Fitting a minibinder to Plasmodium glutaredoxin-1

This site on Plasmodium glutaredoxin-1 poses a problem of mixed chemistry. Proline, tyrosine and isoleucine side chains lie along a helix among lysines, with a glutamate in the adjoining loop. A binder has to displace water from the nonpolar surface while leaving the charges solvated or paired.

The target sequence is: MAGTSEAVKKWVNKIIEENIIAVFAKTECPYCIKAISILKGYNLNSHMHVENIEKNPDMANIQAYLKELTGKSSVPRIFINKDVVGGCDDLVKENDEGKLKERLQKLGLVN

The starting design, an 89-residue helical minibinder, is: SDAGEAAALFAASGDRRVRELFVLLQLAFLAIQRGDADKAEELLDVFFRHYRRVAATGEADPREMRQALRLGRRAQRRLRELRERQARQ

In silico complex, binder last:
Amino acid sequence: MAGTSEAVKKWVNKIIEENIIAVFAKTECPYCIKAISILKGYNLNSHMHVENIEKNPDMANIQAYLKELTGKSSVPRIFINKDVVGGCDDLVKENDEGKLKERLQKLGLVN
Amino acid sequence: SDAGEAAALFAASGDRRVRELFVLLQLAFLAIQRGDADKAEELLDVFFRHYRRVAATGEADPREMRQALRLGRRAQRRLRELRERQARQ
């Protein structure tokens, strides 16, 4: 049985809270693959949780809650240290501007 | 470079579905460049599944679809060459 809306919210919040980097994704989504590749380039595998939501029967409720949290239900949805980064374009922009590296440096994850 | 050509075609396209194809090609060529044949194969499998889905709609620009297919086949050739080099070592 699919979880209730409240149970889904708690579960999503737990993922965001327990993982320095949380990515809600779909397995074959090209932008998800790109975003994950960028993050892996910083050697963040041990700090990153990727949740492939198409494998979860609660996908619709997860996307609805992600829209509530971030303004968008589309994947990827990326959180770093509980902060909303956004989607792939947002991550690429921060990476190109050096802001992603700055976030990671403040967290002690990269030099 | 092959990845650079894919990136340029990505930038030139206004069709999201076509842009997704060039993203996958860009990633595949980068994997080939760094010698990661398994990752390149995985990415090309995803690429060709997406290519077939987009082609089946009949809605994408035929010129852009021909460019995507041409690069996909080039990436397959580069991957075969990479695997052959690695098998000799």
């Amino acid at each position: 049985m699919a979880g209730t809306s409240e149970a889904v919210k708690k579960w999503v919040n737990k993922i965001i809270e327990e993982n320095i980097i949380a990515v809600f994704a779909k397995t074959e989504c090209p932008y998800c693959i790109k975003a994950i590749s960028i993050l892996k380039g910083y050697n963040l595998n041990s700090h990153m949780h990727v949740e492939n939501i198409e494998k979860n029967p609660d996908m619709a409720n997860i996307q609805a809650y992600l829209k509530e949290l971030t303004g968008k239900s589309s994947v990827p949805r990326i959180f770093i240290n509980k902060d909303v980064v956004g989607g792939c374009d947002d991550l690429v922009k921060e990476n190109d501007e050096g802001k992603l590296k700055e976030r990671l440096q403040k967290l002690g994850l990269v030099n | 470079s092959d990845a650079g050509e894919a990136a340029a075609l990505f930038a030139a396209s206004g069709d999201r579905r076509v842009r997704e194809l060039f993203v996958l090609l860009q990633l595949a060529f980068l994997a080939i460049q760094r010698g990661d044949a398994d990752k390149a194969e995985e990415l090309l499998d995803v690429f060709f599944r997406h290519y077939r889905r987009v082609a089946a709609t009949g809605e994408a620009d035929p010129r852009e679809m021909r460019q995507a297919l041409r690069l996909g086949r080039r990436a397959q050739r580069r991957l075969r060459e990479l695997r052959e080099r690695q098998a000799r070592q």

None of these binders was made or assayed; structures and outcomes alike are computed. Each step modifies the current lead, initially the starting design, and is judged against it.

Step 1 is V23M, and predicted affinity falls. Val23, on binder helix 2, rests against the target's Pro30 and Lys34, whereas the methionine variant has no reliable placement on the target. A flexible, unbranched chain may suit this spot poorly.

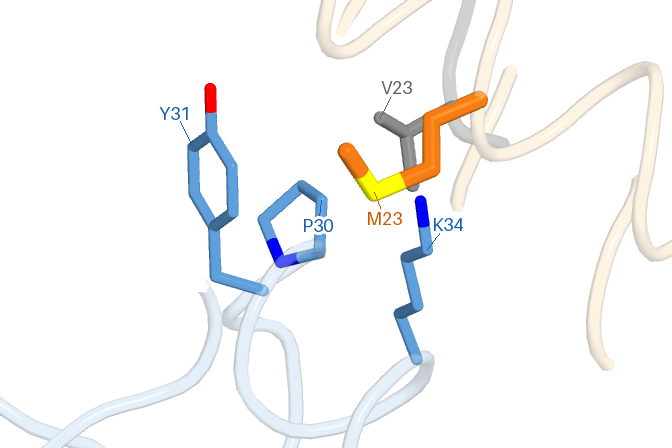
V23M, with the old side chain in gray, the new one in orange, and target Pro30, Tyr31 and Lys34 in blue. Here and below, any dashes link polar atoms that lie close in one sampled model; the text counts only contacts that most of the models share.

Step 2, K39W, brings a large predicted gain. Lys39, on binder helix 3, has no lasting contact with the target, but tryptophan reaches target Ile33. The broad indole ring probably buries nonpolar surface that lysine leaves exposed. This variant becomes the current lead.

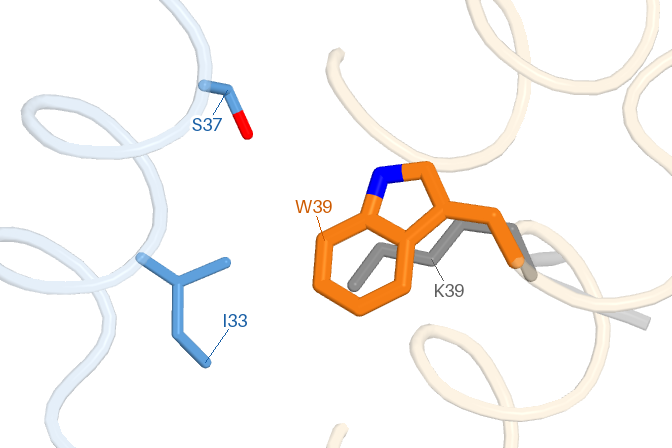
K39W beside target Ile33 and Ser37.

With R19V/V46E in step 3, the modelled interface deteriorates sharply. In the lead, Arg19 on helix 2 only grazes target Tyr31, while Val46 on helix 3 lies against target Glu28. The variant finds no convincing binding position. Repulsion between the two glutamates is plausible, though the swaps are not tested apart.

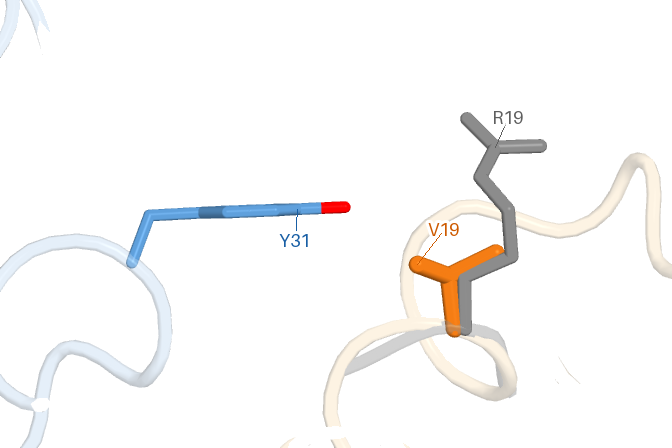
R19V near target Tyr31, with the variant laid onto the earlier design's pose.

Step 4 combines E20N/V23L and is expected to give a weaker binder. Both helix 2 positions still touch target Pro30, but Asn20 lacks the glutamate's contact with target Tyr31, and Leu23 lacks the valine's with target Lys34. New contacts elsewhere, including a hydrogen bond from binder Trp39 to target Ser37, apparently do not compensate. Either swap could be responsible.

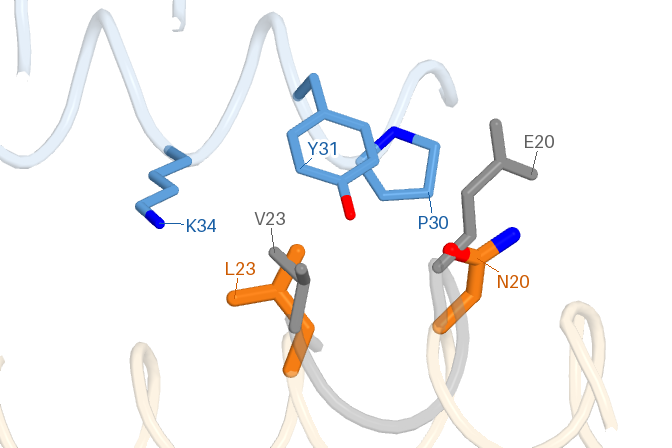
E20N/V23L with target Pro30, Tyr31 and Lys34.

In step 5, L24R, predicted affinity falls steeply. Leu24 on binder helix 2 sits against target Pro30, and with arginine there the complex cannot be modelled with confidence. The likely cost is a charge forced against a nonpolar ring that offers it no partner.

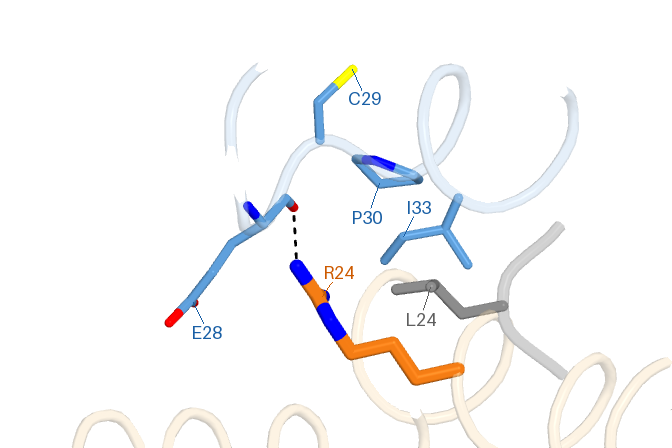
L24R near target Glu28, Cys29, Pro30 and Ile33.

Step 6, R16I/L27Y, yields a predicted loss. On binder helix 2, Leu27 spans target Ile33 and Lys34, whereas tyrosine meets Lys34 and Ser37. Binder position 16 gives up its faint touch on target Tyr31, as positions 20 and 23 also part from that ring, although Trp39 gains contacts. The pair may shift how the helix sits.

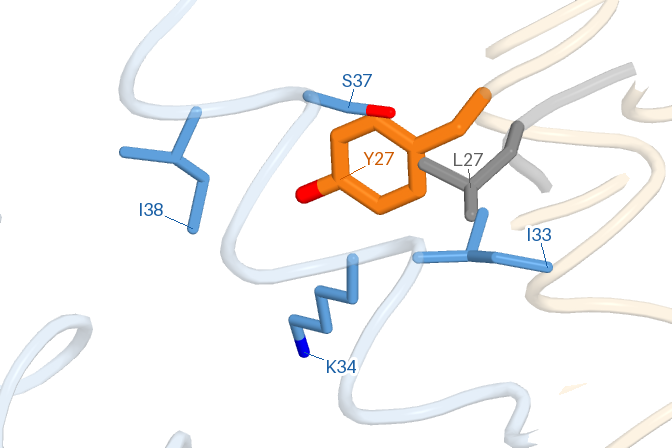
L27Y among target Ile33, Lys34, Ser37 and Ile38.

The L27Q/V46R variant of step 7 is expected to be a far weaker binder. Binder Leu27 covers target Ile33 and Lys34, and binder Val46 meets target Glu28; with both replaced, no dependable complex emerges. Arginine could in principle pair with Glu28, but losing two nonpolar side chains presumably outweighs any such attraction.

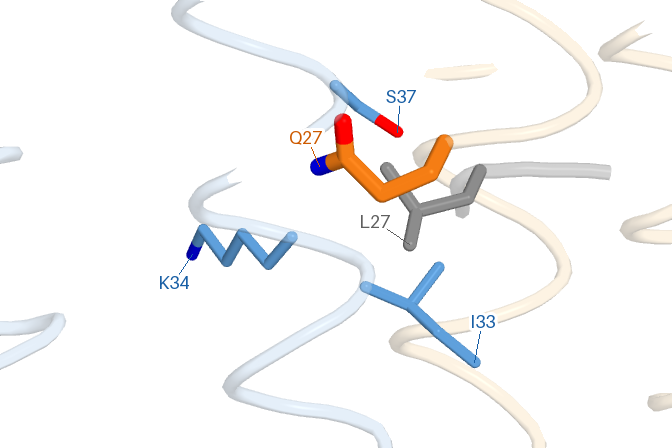
L27Q with target Ile33, Lys34 and Ser37.

Step 8 makes R16Q/R49K, and the modelled interface deteriorates. Binder Gln16 now lies against target Tyr31 and hydrogen bonds to it, where arginine only skimmed it. Lys49 on binder helix 3 preserves the salt bridge to target Glu28. These reasonable-looking contacts do not explain the loss.

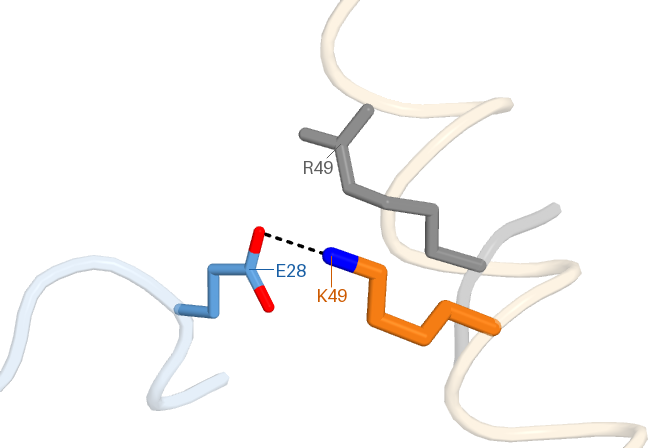
R49K beside target Glu28.

In step 9, V23L/D45G, predicted affinity rises. Binder Leu23 meets the same target residues as valine, Pro30, Tyr31 and Lys34, while position 45 on helix 3 has no stable contact before or after. Elsewhere, binder Leu24 reaches target Ile33, Trp39 reaches target Ile36, and Asp36 in the binder's loop forms a salt bridge with target Lys40, though binder Glu20 leaves target Tyr31. Leucine may fill the space better, but it also appears in the losing pair of step 4, so neither swap earns sole credit. Both join K39W in the current lead.

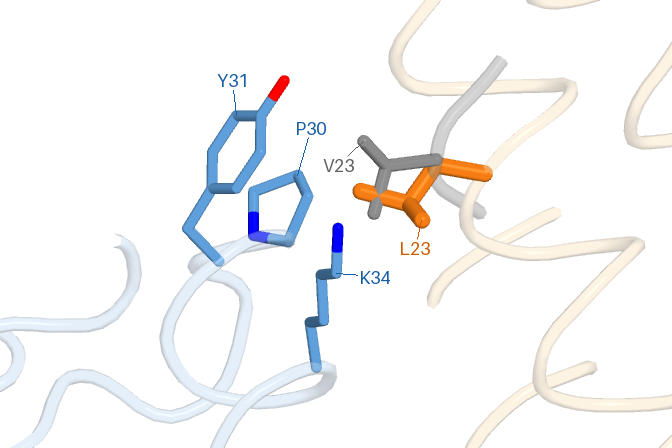
V23L against target Pro30, Tyr31 and Lys34.

E20I/R53K, step 10, produces a predicted loss. Arg53 on binder helix 3 forms a salt bridge with target Glu28, which the shorter lysine hardly reaches. Binder Ile20 stays on target Pro30, but its neighbours Leu23 and Leu24 lose that ring. Either the broken charge pair or the disturbed packing could account for the result.

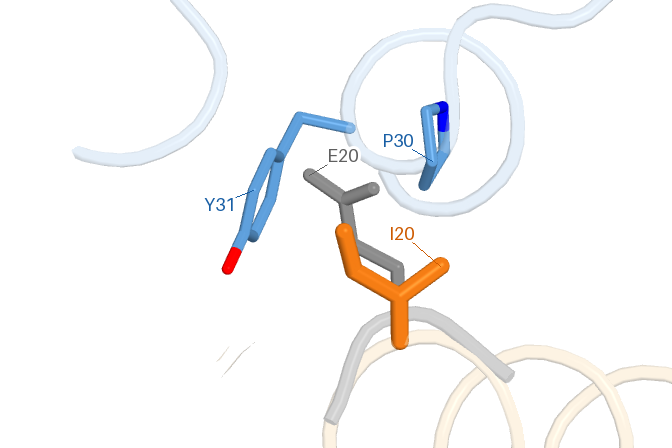
E20I with target Pro30 and Tyr31.

Step 11 is L24S, and the modelled interface deteriorates badly. Leucine contacts target Pro30 and Ile33, while serine merely brushes Ile33. Binder Leu23 also comes away from target Pro30 and Tyr31. Together with L24R, this suggests that position 24 needs nonpolar bulk, which helps seat its neighbour too.

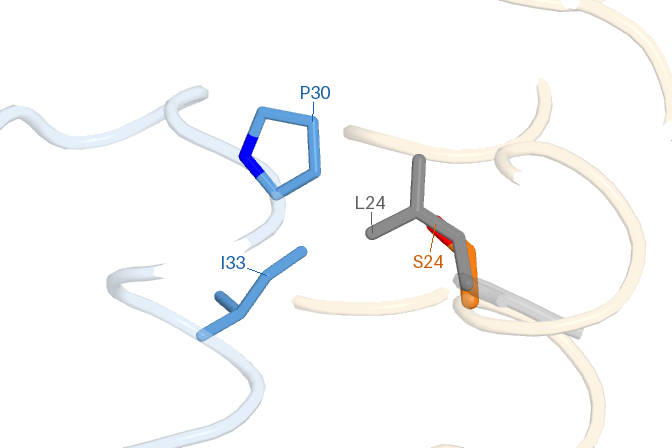
L24S beside target Pro30 and Ile33.

For V46A in step 12, the predicted loss is large. Valine fits against target Glu28 and Ile33, and alanine scarcely reaches either. The salt bridge from binder Asp36 to target Lys40 also disappears. Removing just two methyl groups probably leaves a gap that loosens the fit of helix 3.

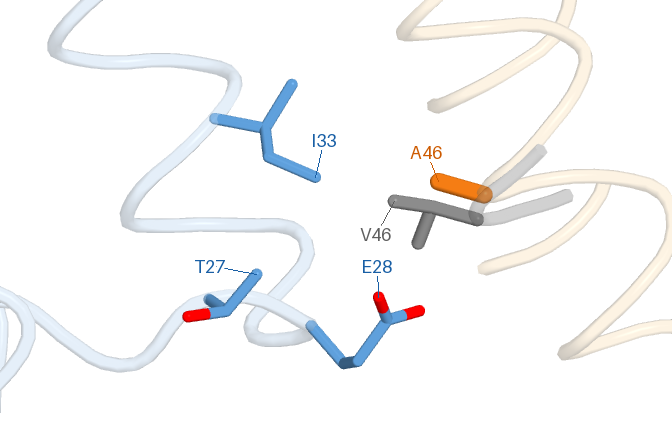
V46A near target Thr27, Glu28 and Ile33.

Step 13 pairs R34L/V46I, and predicted affinity falls a long way. Arg34 on binder helix 2 hydrogen bonds to target Asn43 and the backbone of target Lys40, and rests on target Gly41; leucine retains only a slight touch on Gly41. Binder Ile46 keeps the valine's partners, while Leu23 loses target Lys34. The missing hydrogen bonds are a plausible cause, but crowding by isoleucine cannot be excluded.

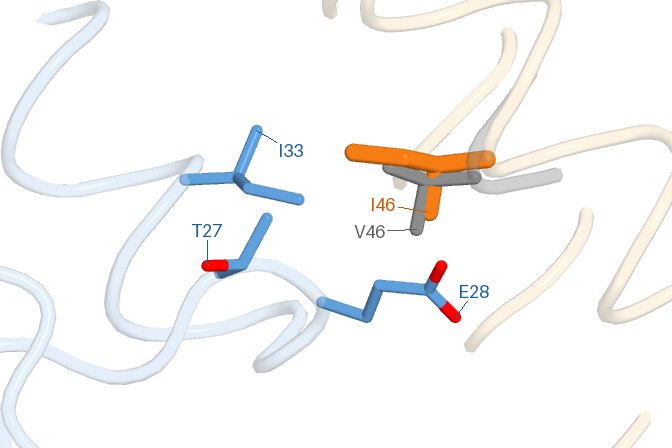
V46I with target Thr27, Glu28 and Ile33.

Step 14, R34Y/L43W, is expected to make a much weaker binder. It replaces that same hydrogen-bonding arginine along with Leu43, which sits on binder helix 3 against target Ile33. The variant's position is too uncertain to read contacts from. Lost polar bonds, an oversized ring at position 43, or both may be responsible.

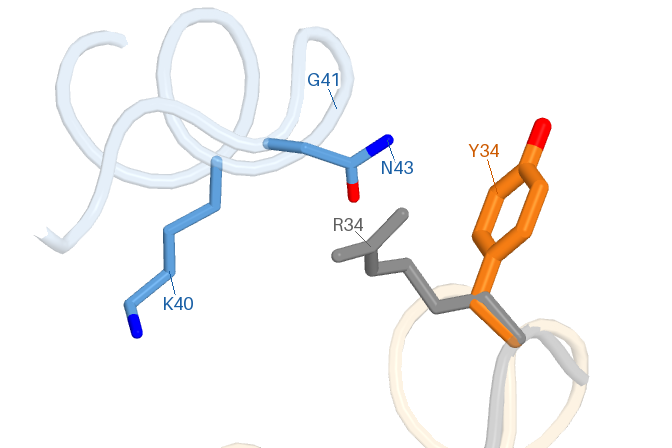
R34Y near target Lys40, Gly41 and Asn43, with the variant laid onto the earlier design's pose.

With Q26E/L43V in step 15, the modelled interface improves. Position 26 on binder helix 2 makes no persistent contact in either form, and valine touches target Ile33 as leucine does, so the contacts leave the gain unexplained. A smaller side chain might fit more easily, or added negative charge might complement the target's lysines. Both swaps enter the current lead.

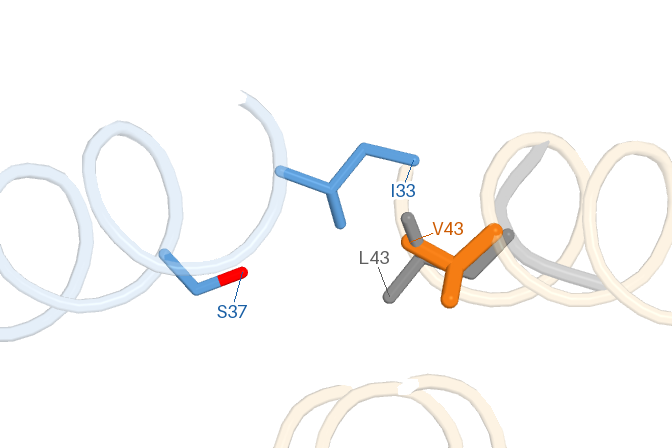
L43V beside target Ile33 and Ser37.

Step 16, F10I, leaves predicted affinity essentially unchanged. Phe10 on binder helix 1 only skims target Tyr31, and isoleucine makes no regular contact, while binder Arg34 regains a hydrogen bond to the backbone of target Lys40. Position 10 seems peripheral, and the current lead keeps phenylalanine.

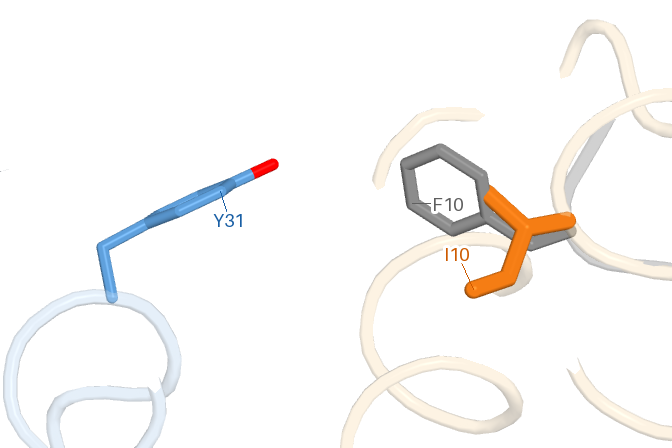
F10I near target Tyr31.

Step 17 introduces L23F/L27T, with a large predicted loss. Binder Phe23 retains the leucine's partners, target Pro30, Tyr31 and Lys34. Binder Thr27, however, loses target Lys34 and only grazes target Ile33 and Ser37. The short, polar threonine is the more visible suspect, though the bulkier phenylalanine may contribute.

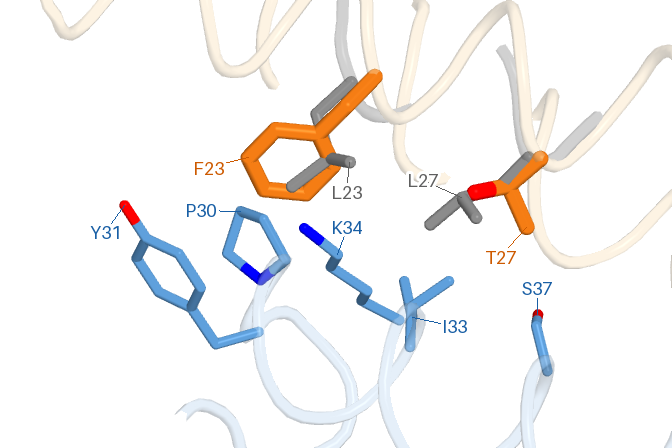
L23F/L27T with target Pro30, Tyr31, Ile33, Lys34 and Ser37.

The best design overall comes from step 15. It carries V23L/Q26E/K39W/L43V/D45G, has a confidently modelled interface, and is expected to be a far stronger binder than the start.

Its sequence is: SDAGEAAALFAASGDRRVRELFLLLELAFLAIQRGDADWAEEVLGVFFRHYRRVAATGEADPREMRQALRLGRRAQRRLRELRERQARQ

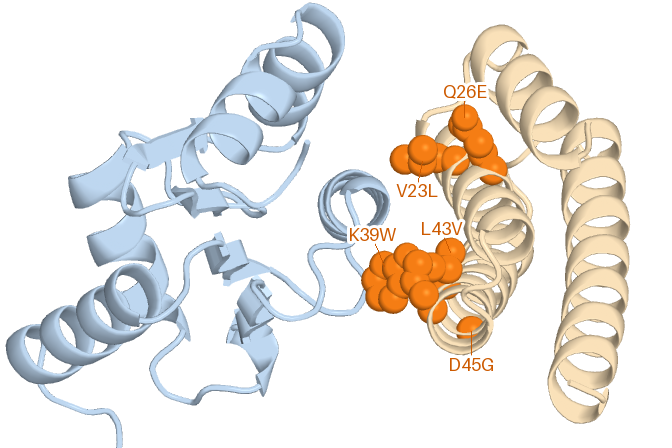
The whole final complex, with the target pale blue, the binder pale orange, and side chains that differ from the start as orange spheres.

For this target, the predictions favor a nonpolar centre built around its Pro30 and Ile33. Binder helix 2 supplies Leu23, Leu24 and Leu27, which together also cover target Tyr31 and Lys34, with binder Glu20 alongside Pro30. Helix 3 supplies compact valines at 43 and 46 and a large aromatic at 39. That tryptophan, the one gain traced to a single swap, lies across target Ile33, Ile36 and Lys40 and hydrogen bonds to Ser37.

At the rim, the predictions favor charged partners: binder Arg49 and Arg53 for target Glu28, binder Asp36 for target Lys40, and binder Arg34 beside target Gly41. They argue most directly against arginine or serine at binder position 24, alanine at 46 and methionine at 23. On the less certain evidence of paired swaps, they also discourage charge at 46, polar or aromatic replacements at 27, a bulky ring at 43, and replacing Glu20 or the rim arginines.